Scientist: The target is an HTH hxlR-type domain-containing protein from Methanobacteriaceae: MVEKFIIKQCPIELTMKLINKKWVIQLIRDMFFGASRFNEFKENKPNLSNKVLSNCLKEMEHNNLIKKIVDEEDSTNIEYKLTEKGLALNKILYELAMFSLNMDVDNEYYSKEDKIQIEKIFRNQLMK

The starting nanobody is: QWQLVESGGGLVQAGGSLRLSCTASGFTARYENWGWYRQTAGNEREWVAFINRGGNTVYADSVKGRFTISRDNAKNTVYLQMNSLKPEDTAVYYCATLDPSFLRVESWGQGTPVTVSS

The predicted pose of the binder on its target:
Amino acid sequence: MVEKFIIKQCPIELTMKLINKKWVIQLIRDMFFGASRFNEFKENKPNLSNKVLSNCLKEMEHNNLIKKIVDEEDSTNIEYKLTEKGLALNKILYELAMFSLNMDVDNEYYSKEDKIQIEKIFRNQLMK
Amino acid sequence: QWQLVESGGGLVQAGGSLRLSCTASGFTARYENWGWYRQTAGNEREWVAFINRGGNTVYADSVKGRFTISRDNAKNTVYLQMNSLKPEDTAVYYCATLDPSFLRVESWGQGTPVTVSS
Repeated sequence: MVEKFIIKQCPIELTMKLINKKWVIQLIRDMFFGASRFNEFKENKPNLSNKVLSNCLKEMEHNNLIKKIVDEEDSTNIEYKLTEKGLALNKILYELAMFSLNMDVDNEYYSKEDKIQIEKIFRNQLMK
Repeated sequence: QWQLVESGGGLVQAGGSLRLSCTASGFTARYENWGWYRQTAGNEREWVAFINRGGNTVYADSVKGRFTISRDNAKNTVYLQMNSLKPEDTAVYYCATLDPSFLRVESWGQGTPVTVSS
């Protein structure tokens, strides 16, 4: 029986196909922190052009990570929100942050007070 | 260049209330994350409260249930309502804008002193 020869991709690799692209994780993080509009995604990202952002949002929508919401009464009022699939990345983002924050006790970037603040905020925003 | 101006500090008896305000001028702050911090002499600034761009809030354990952070995006203003004040809340209070990565404060205000007497 050849069923055992059906090649299946590693679940991590399937996830990486969605998120291992420039800006995707950063945009998802920003949406968890309340960003929903094109202008908001560009803030503090000086190397993110309008064209690159537009293409990234289109790809994320195609992959069902986000949905574009257009106001019925005002077609210029556009928001991007995480879908159920996009929301399910919350624990991955949390653990990425906790790895950097906690696995190097001599981390020169964060004081002890910074770590307390950052952990509590990220837990609240990502882990409910 | 943009500026943050705190106000509303003062002297209050324990159990009392104060409402702090922080207003941004220059660039708009409607897209920012905000924090309140406090500092006593000889110590590092201590985080007190956080509010994200969408209005979700987080508090330090020492103030949870007593303090409430809120924002008015139309006025580029963030507030800290401080109830059931204790002498240990005595500090200079600072507001700050925070970048989305939480790596550092982008801007600080000048501070507003709060004294809570026994």

Colleague: All structures and binding effects here are computed predictions, presumably reasonable guesses but not measurements.

Scientist: Numbering each chain sequentially, what does Y31K/V58D/E106Y do to the nanobody?

Colleague: Tyr31 in CDR1 touches target Glu40, Val58 in CDR2 rests on target Lys120, Ile121 and Asn124, and Glu106 in CDR3 hydrogen-bonds to target Asn44. The replacements are predicted to destabilize the complex greatly. No reliable pose emerges, though a charge beside target Ile121 may be costly.

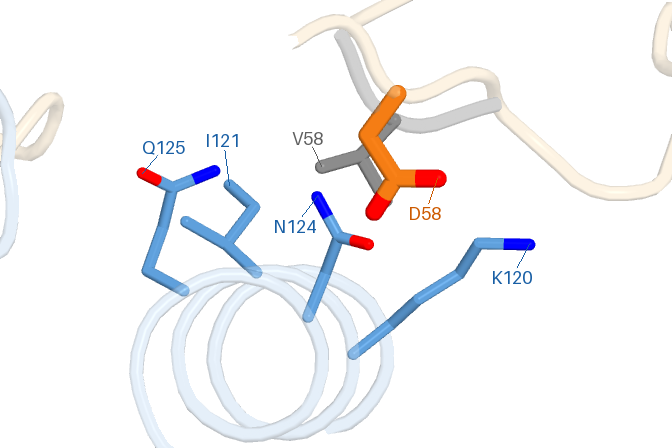
V58D near target Lys120, Ile121 and Asn124, with the old side chain gray, the new one orange and target residues blue. In every panel, a dashed line is a polar contact in that particular model; a bond that most other predictions lack is treated as absent in the text.

Scientist: What about Y31V/R53Y/V58W?

Colleague: Besides Tyr31 and Val58, this changes CDR2's Arg53, which pairs backbones with target Phe33, touches Gly34 and Ala35, and salt-bridges Glu43. The variant is predicted to bind far worse. Its placement is uncertain, but tryptophan may be too bulky for valine's spot.

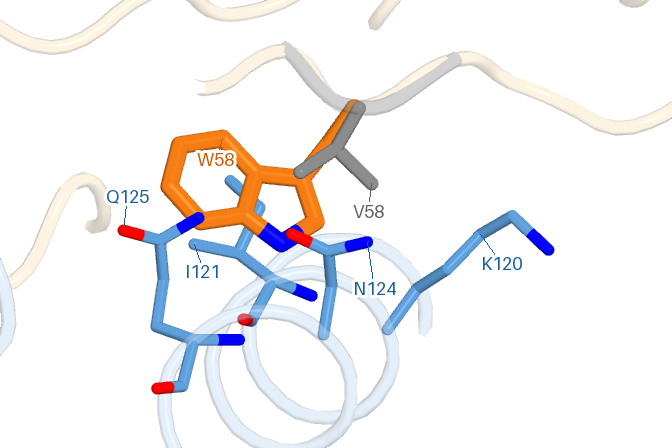
V58W laid onto the starting pose, beside target Lys120, Ile121 and Asn124.

Scientist: And E32K/R53Y/P100V?

Colleague: Glu32 in CDR1 sits near target Glu43, the partner of binder Arg53, and Pro100 in CDR3 touches target Asn44. This round is expected to enhance affinity and becomes the baseline. Lys32 takes over the salt bridge, Tyr53 keeps the backbone bond while packing against target Phe33, and Val100 meets target Arg29. Turning repulsion into attraction plausibly helps, although binder Arg30 and Glu44 now approach like charges, target Arg37 and Glu113.

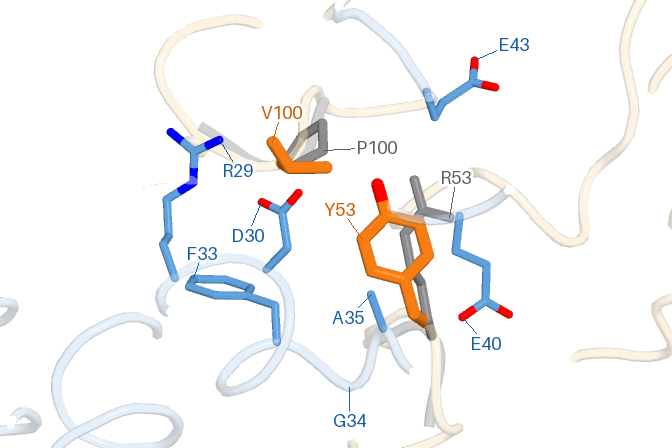
R53Y/P100V with target Arg29, Phe33, Ala35 and Glu43.

Scientist: From that baseline, what does Y53V/G54Y/F102L do?

Colleague: Tyr53 covers target Phe33 through Ala35, neighboring Gly54 skims that stretch, and Phe102 in CDR3 grazes target Tyr110 and Ile118. By the model, the variant is much less likely to bind. With no dependable pose, I can only suspect lost ring packing or crowding at position 54.

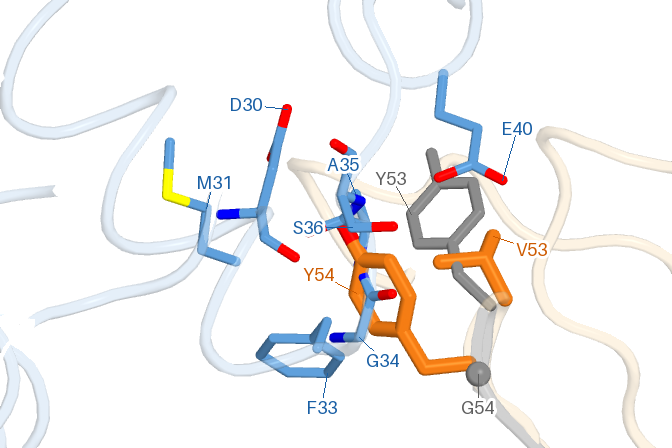
Y53V/G54Y laid onto the baseline pose, near target Phe33, Gly34 and Ala35.

Scientist: How does N56F/L103H fare?

Colleague: Asn56 in CDR2 brushes target Asn124 and Gln125, while Leu103 in CDR3 has no consistent partner. The pair is expected to reduce affinity sharply. No convincing pose results, and those sparse contacts don't explain why.

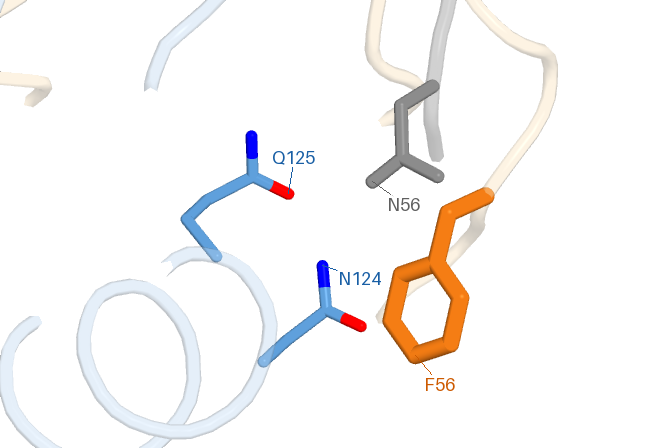
N56F beside target Asn124 and Gln125.

Scientist: What happens with Y31T/N52S/L98F?

Colleague: Tyr31 lies against target Asn39, Glu40 and Glu43. Asn52 in CDR2 hydrogen-bonds to target Gln125 and the Phe33 backbone, and Leu98 in CDR3 just reaches target Gln117. Predicted binding is about the same, so the baseline stays. Ser52 keeps both bonds, suggesting another small polar residue can serve. Thr31 still meets both glutamates, and Phe98 remains peripheral.

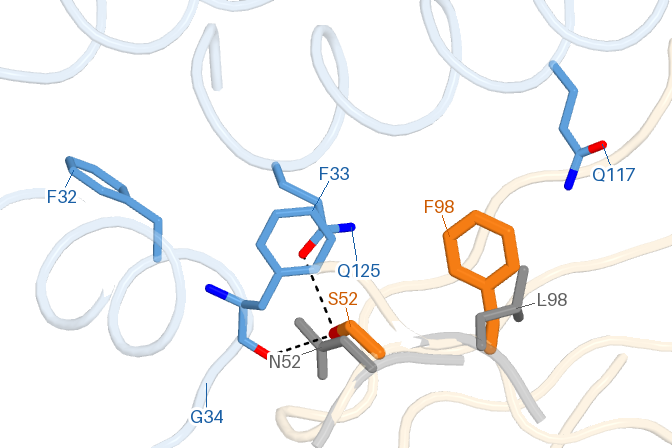
N52S/L98F with target Phe33, Gln117 and Gln125.

Scientist: And Y31T/S101N/F102T?

Colleague: Tyr31 has those same partners. In CDR3, Ser101 grazes target Arg29, and Phe102 skims target Tyr110 and Ile118. The set is predicted to stabilize the complex and is carried forward. Asn101 hydrogen-bonds to target Arg29 and the Asn44 backbone, while both threonines make only faint contact. The amide's longer reach may explain the gain, though it isn't tested alone.

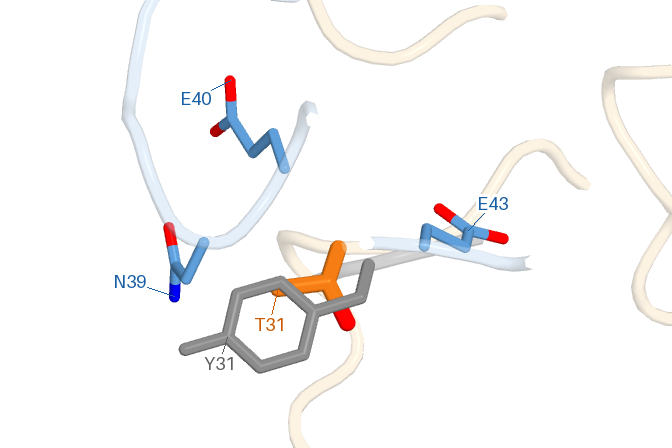
Y31T beside target Asn39, Glu40 and Glu43.

Scientist: What comes of Y53R/V100P/R104K?

Colleague: Tyr53 lies along the target's Phe33 loop, Val100 touches target Arg29 and Phe33, and CDR3's Arg104 bonds to the target Tyr109 backbone. This variant is predicted to bind much worse. Lys104 keeps its bond, but Arg53 moves toward target Glu40 and Pro100 toward target Asn44. Both abandon Phe33, a likely cause.

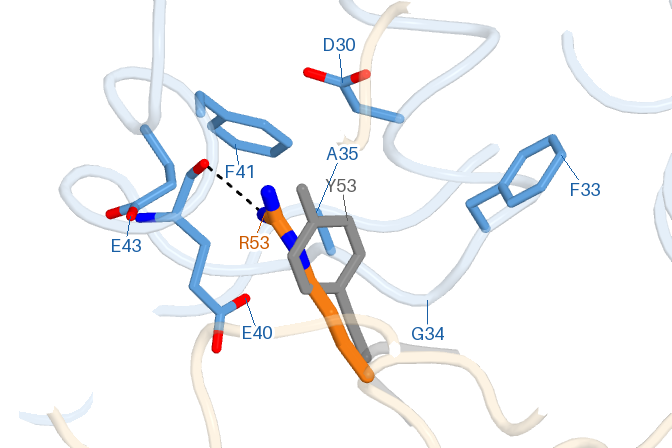
Y53R among target Phe33, Ala35, Glu40 and Glu43.

Scientist: Suppose the set is Y53R/N56S/R104K?

Colleague: Tyr53 and Arg104 start as before, and Asn56 hydrogen-bonds to target Gln125. The round is expected to reduce affinity. Ser56 and Lys104 preserve their bonds, and Arg53 keeps the backbone pairing and salt-bridges target Glu43. It no longer packs against target Phe33, however, which may outweigh the added attraction.

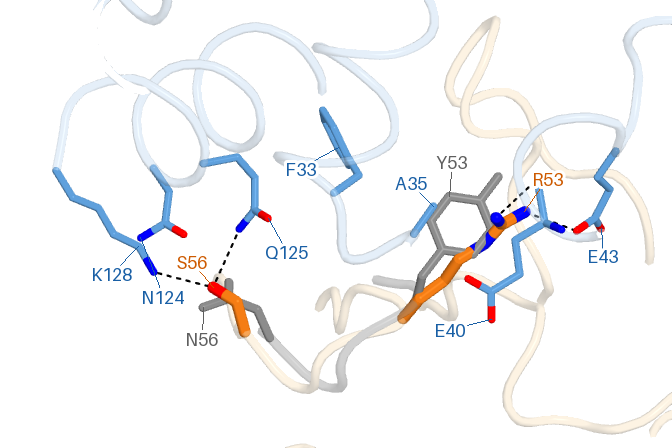
Y53R/N56S with target Phe33, Glu43 and Gln125.

Scientist: How about N52L/Y53F/D99Y?

Colleague: Asn52 bonds to target Phe33 and Gln125, Tyr53 lines the Phe33 loop, and Asp99 in CDR3 touches target Asn44. These replacements are predicted to destabilize the complex severely, leaving no trustworthy pose. Leucine cannot make the side-chain hydrogen bonds that asparagine and serine offer, which could contribute.

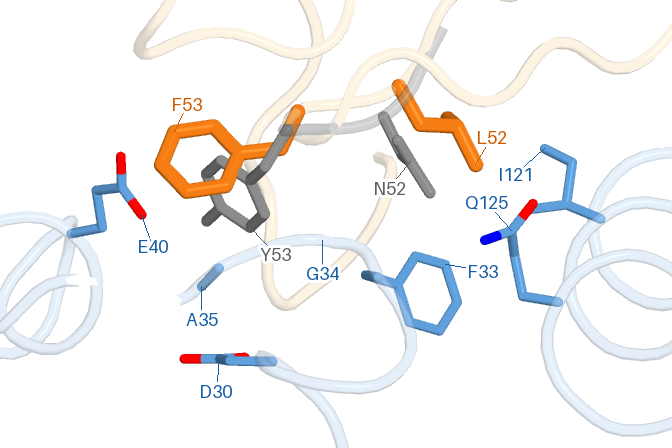
N52L/Y53F near target Phe33, Gly34 and Gln125.

Scientist: What does R30L/D99R/L103K do?

Colleague: Arg30 in CDR1 lies near target Arg37, and Asp99 meets target Asn44. In this baseline, Leu103 nestles among target Phe33, Ile118, Ile121 and Phe122. The variant is far less likely to bind, by the model. Its pose is unresolved, but burying lysine in that hydrophobic patch probably costs more than relieving a repulsion saves.

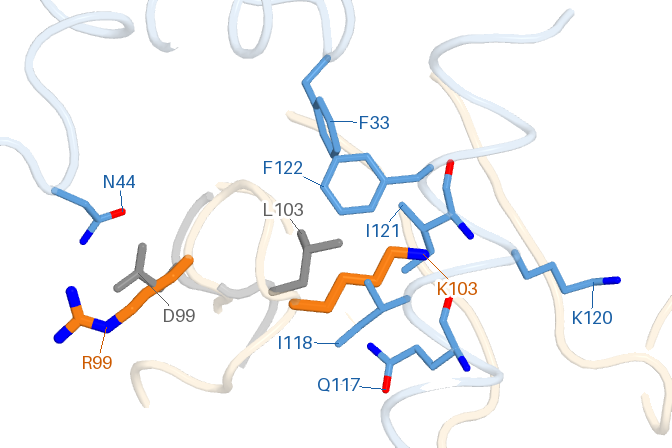
D99R/L103K laid onto the baseline pose, with target Phe33, Asn44, Ile118 and Phe122.

Scientist: And Y53R/N56S, with nothing else?

Colleague: Again Tyr53 starts against target Phe33, and Asn56 bonded to target Gln125. The pair is predicted to bind worse. Ser56 bonds to target Asn124, Gln125 and Lys128, yet Arg53 lacks the Phe33 packing and binder Leu103 loses target Ile121. Extra polar contacts seem a poor trade for that nonpolar packing.

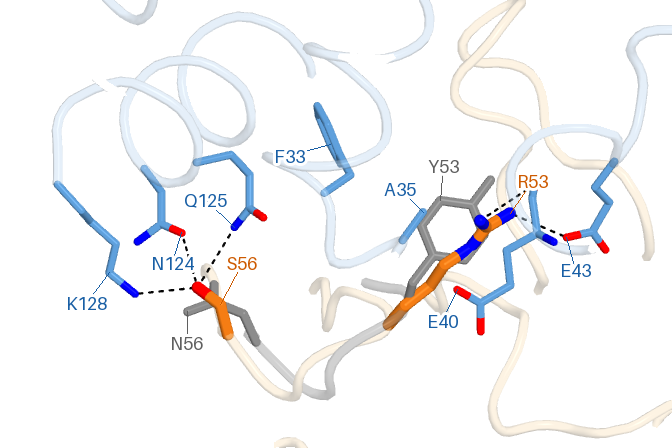
Y53R/N56S beside target Phe33, Glu43, Asn124, Gln125 and Lys128.

Scientist: What about T57P/R104K?

Colleague: Thr57 in CDR2 hardly reaches target Asn124, and Arg104 bonds to the target Tyr109 backbone. This pair is expected to enhance affinity and becomes the baseline. Lys104 keeps that bond, lies against target Tyr110 and salt-bridges Asp114. Pro57 adds no contact, while binder Asn56 switches to target Asn124. The salt bridge, a stiffer CDR2 or both could be responsible.

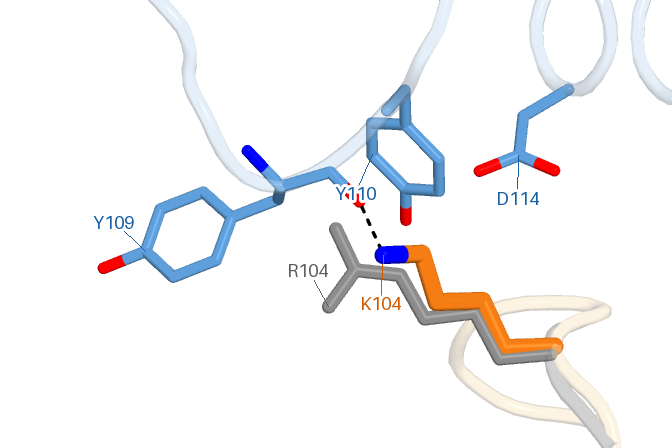
R104K with target Tyr109, Tyr110 and Asp114.

Scientist: How does N33D/F50H turn out?

Colleague: Binder Asn33 in CDR1 brushes target Phe33, and Phe50 in CDR2 presses on target Phe33 and Ile121. The round is predicted to destabilize the complex greatly. No clear pose remains; a charge and a more polar ring presumably suit this greasy surface poorly.

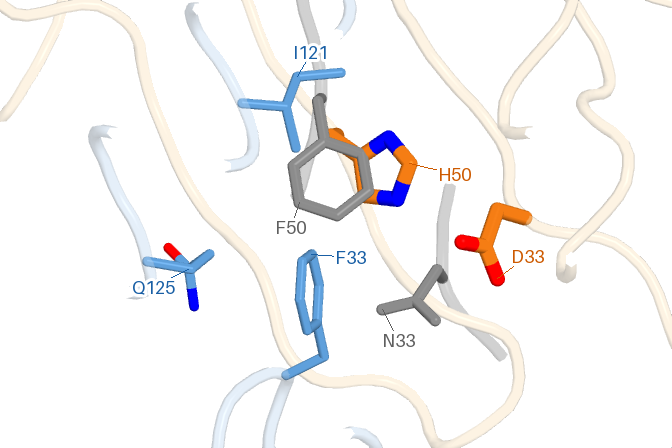
N33D/F50H near target Phe33, Ile121 and Gln125.

Scientist: And N33L/N56S/D99N?

Colleague: Asn33 grazes target Phe33, Asn56 bonds to target Asn124, and Asp99 touches target Asn44. This variant is predicted to bind better and is carried forward. Leu33 packs against target Phe33, Ser56 bonds to target Gln125, and Asn99 keeps its contact. Binder Val100 also gains target Phe33 and Asn44, while Phe50 trades Phe33 for Gln125. Better hydrophobic cover may help, but no replacement is isolated.

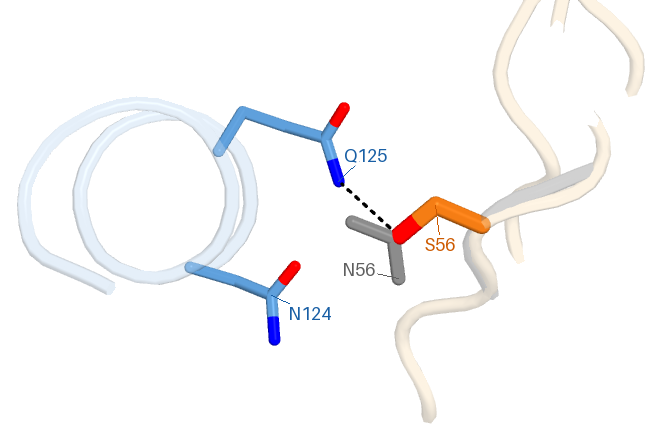
N56S beside target Asn124 and Gln125.

Scientist: What follows from K32N/F50H/G54E?

Colleague: Lys32 salt-bridges target Glu43, Phe50 rests on target Ile121 and Gln125, and Gly54 skims target Phe33 and Gly34. The set is expected to reduce affinity steeply. The pose shifts: Asn32 and Glu54 find no lasting partners, His50 makes only glancing contact, and binder Asn52 loses target Phe33. Losing charge pairing and aromatic packing together likely unseats the nanobody.

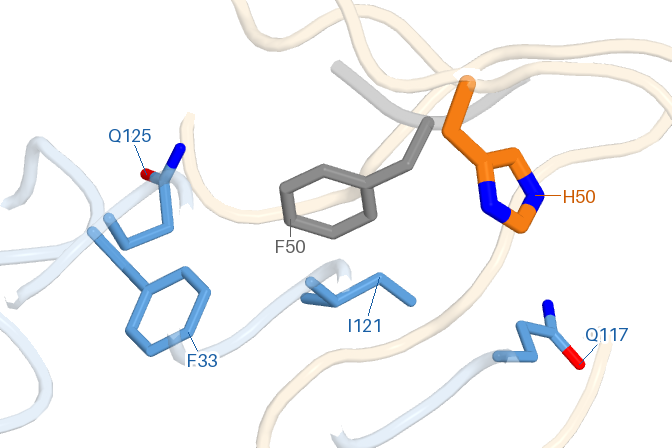
F50H with target Phe33, Gln117, Ile121 and Gln125.

Scientist: What does Y53F/S56L/V58I do?

Colleague: Tyr53 lines the target's Phe33 loop, Ser56 bonds to target Gln125, and Val58 touches target Lys120, Ile121 and Asn124. By the model, this variant is less likely to bind. Phe53 and Ile58 keep their partners, but Leu56 loses the hydrogen bond, and framework Trp47 loses target Ile121. Either loss might matter.

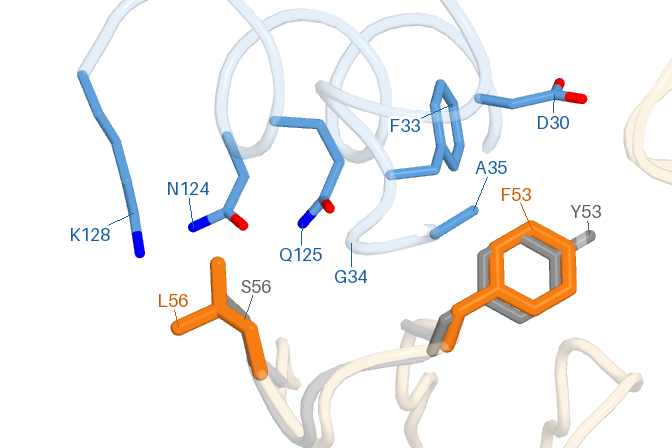
Y53F/S56L near target Phe33, Ala35, Asn124 and Gln125.

Scientist: Which design comes out best overall?

Colleague: The baseline combining Y31T/E32K/N33L/R53Y/N56S/T57P/D99N/P100V/S101N/F102T/R104K has a confidently modelled interface and is predicted to bind far better than the start: QWQLVESGGGLVQAGGSLRLSCTASGFTARTKLWGWYRQTAGNEREWVAFINYGGSPVYADSVKGRFTISRDNAKNTVYLQMNSLKPEDTAVYYCATLNVNTLKVESWGQGTPVTVSS

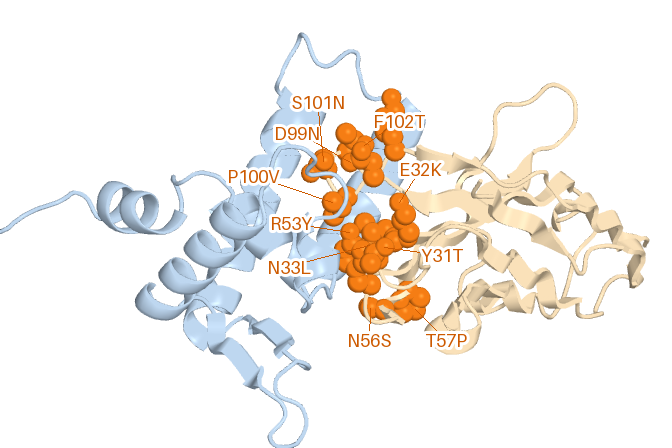
The whole final complex, with the target pale blue, the binder pale orange and side chains that differ from the start as orange spheres.

Scientist: So what does this target want from a binder?

Colleague: The predictions favor hydrophobic cover around target Phe33 and Ile121. Binder Leu33, Tyr53, Val100 and Leu103 surround the former, while Trp47, Phe50, Val58 and Leu103 meet the latter. They also favor small polar side chains at binder positions 52 and 56, bonding to target Gln125, and an amide at 101 for target Arg29 and Asn44. Framework Tyr37 bonds to target Gln117, and binder Lys32, Lys104 and Asp61 pair with target Glu43, Asp114 and Lys120, respectively.

Because the replacements come in groups, the cautions are inferences. The predictions favor avoiding charged or more polar residues at binder positions 33, 50, 58 and 103, bulk at 54 and 58, nonpolar side chains at 52 and 56, and giving up the ring at 53, even for a salt bridge.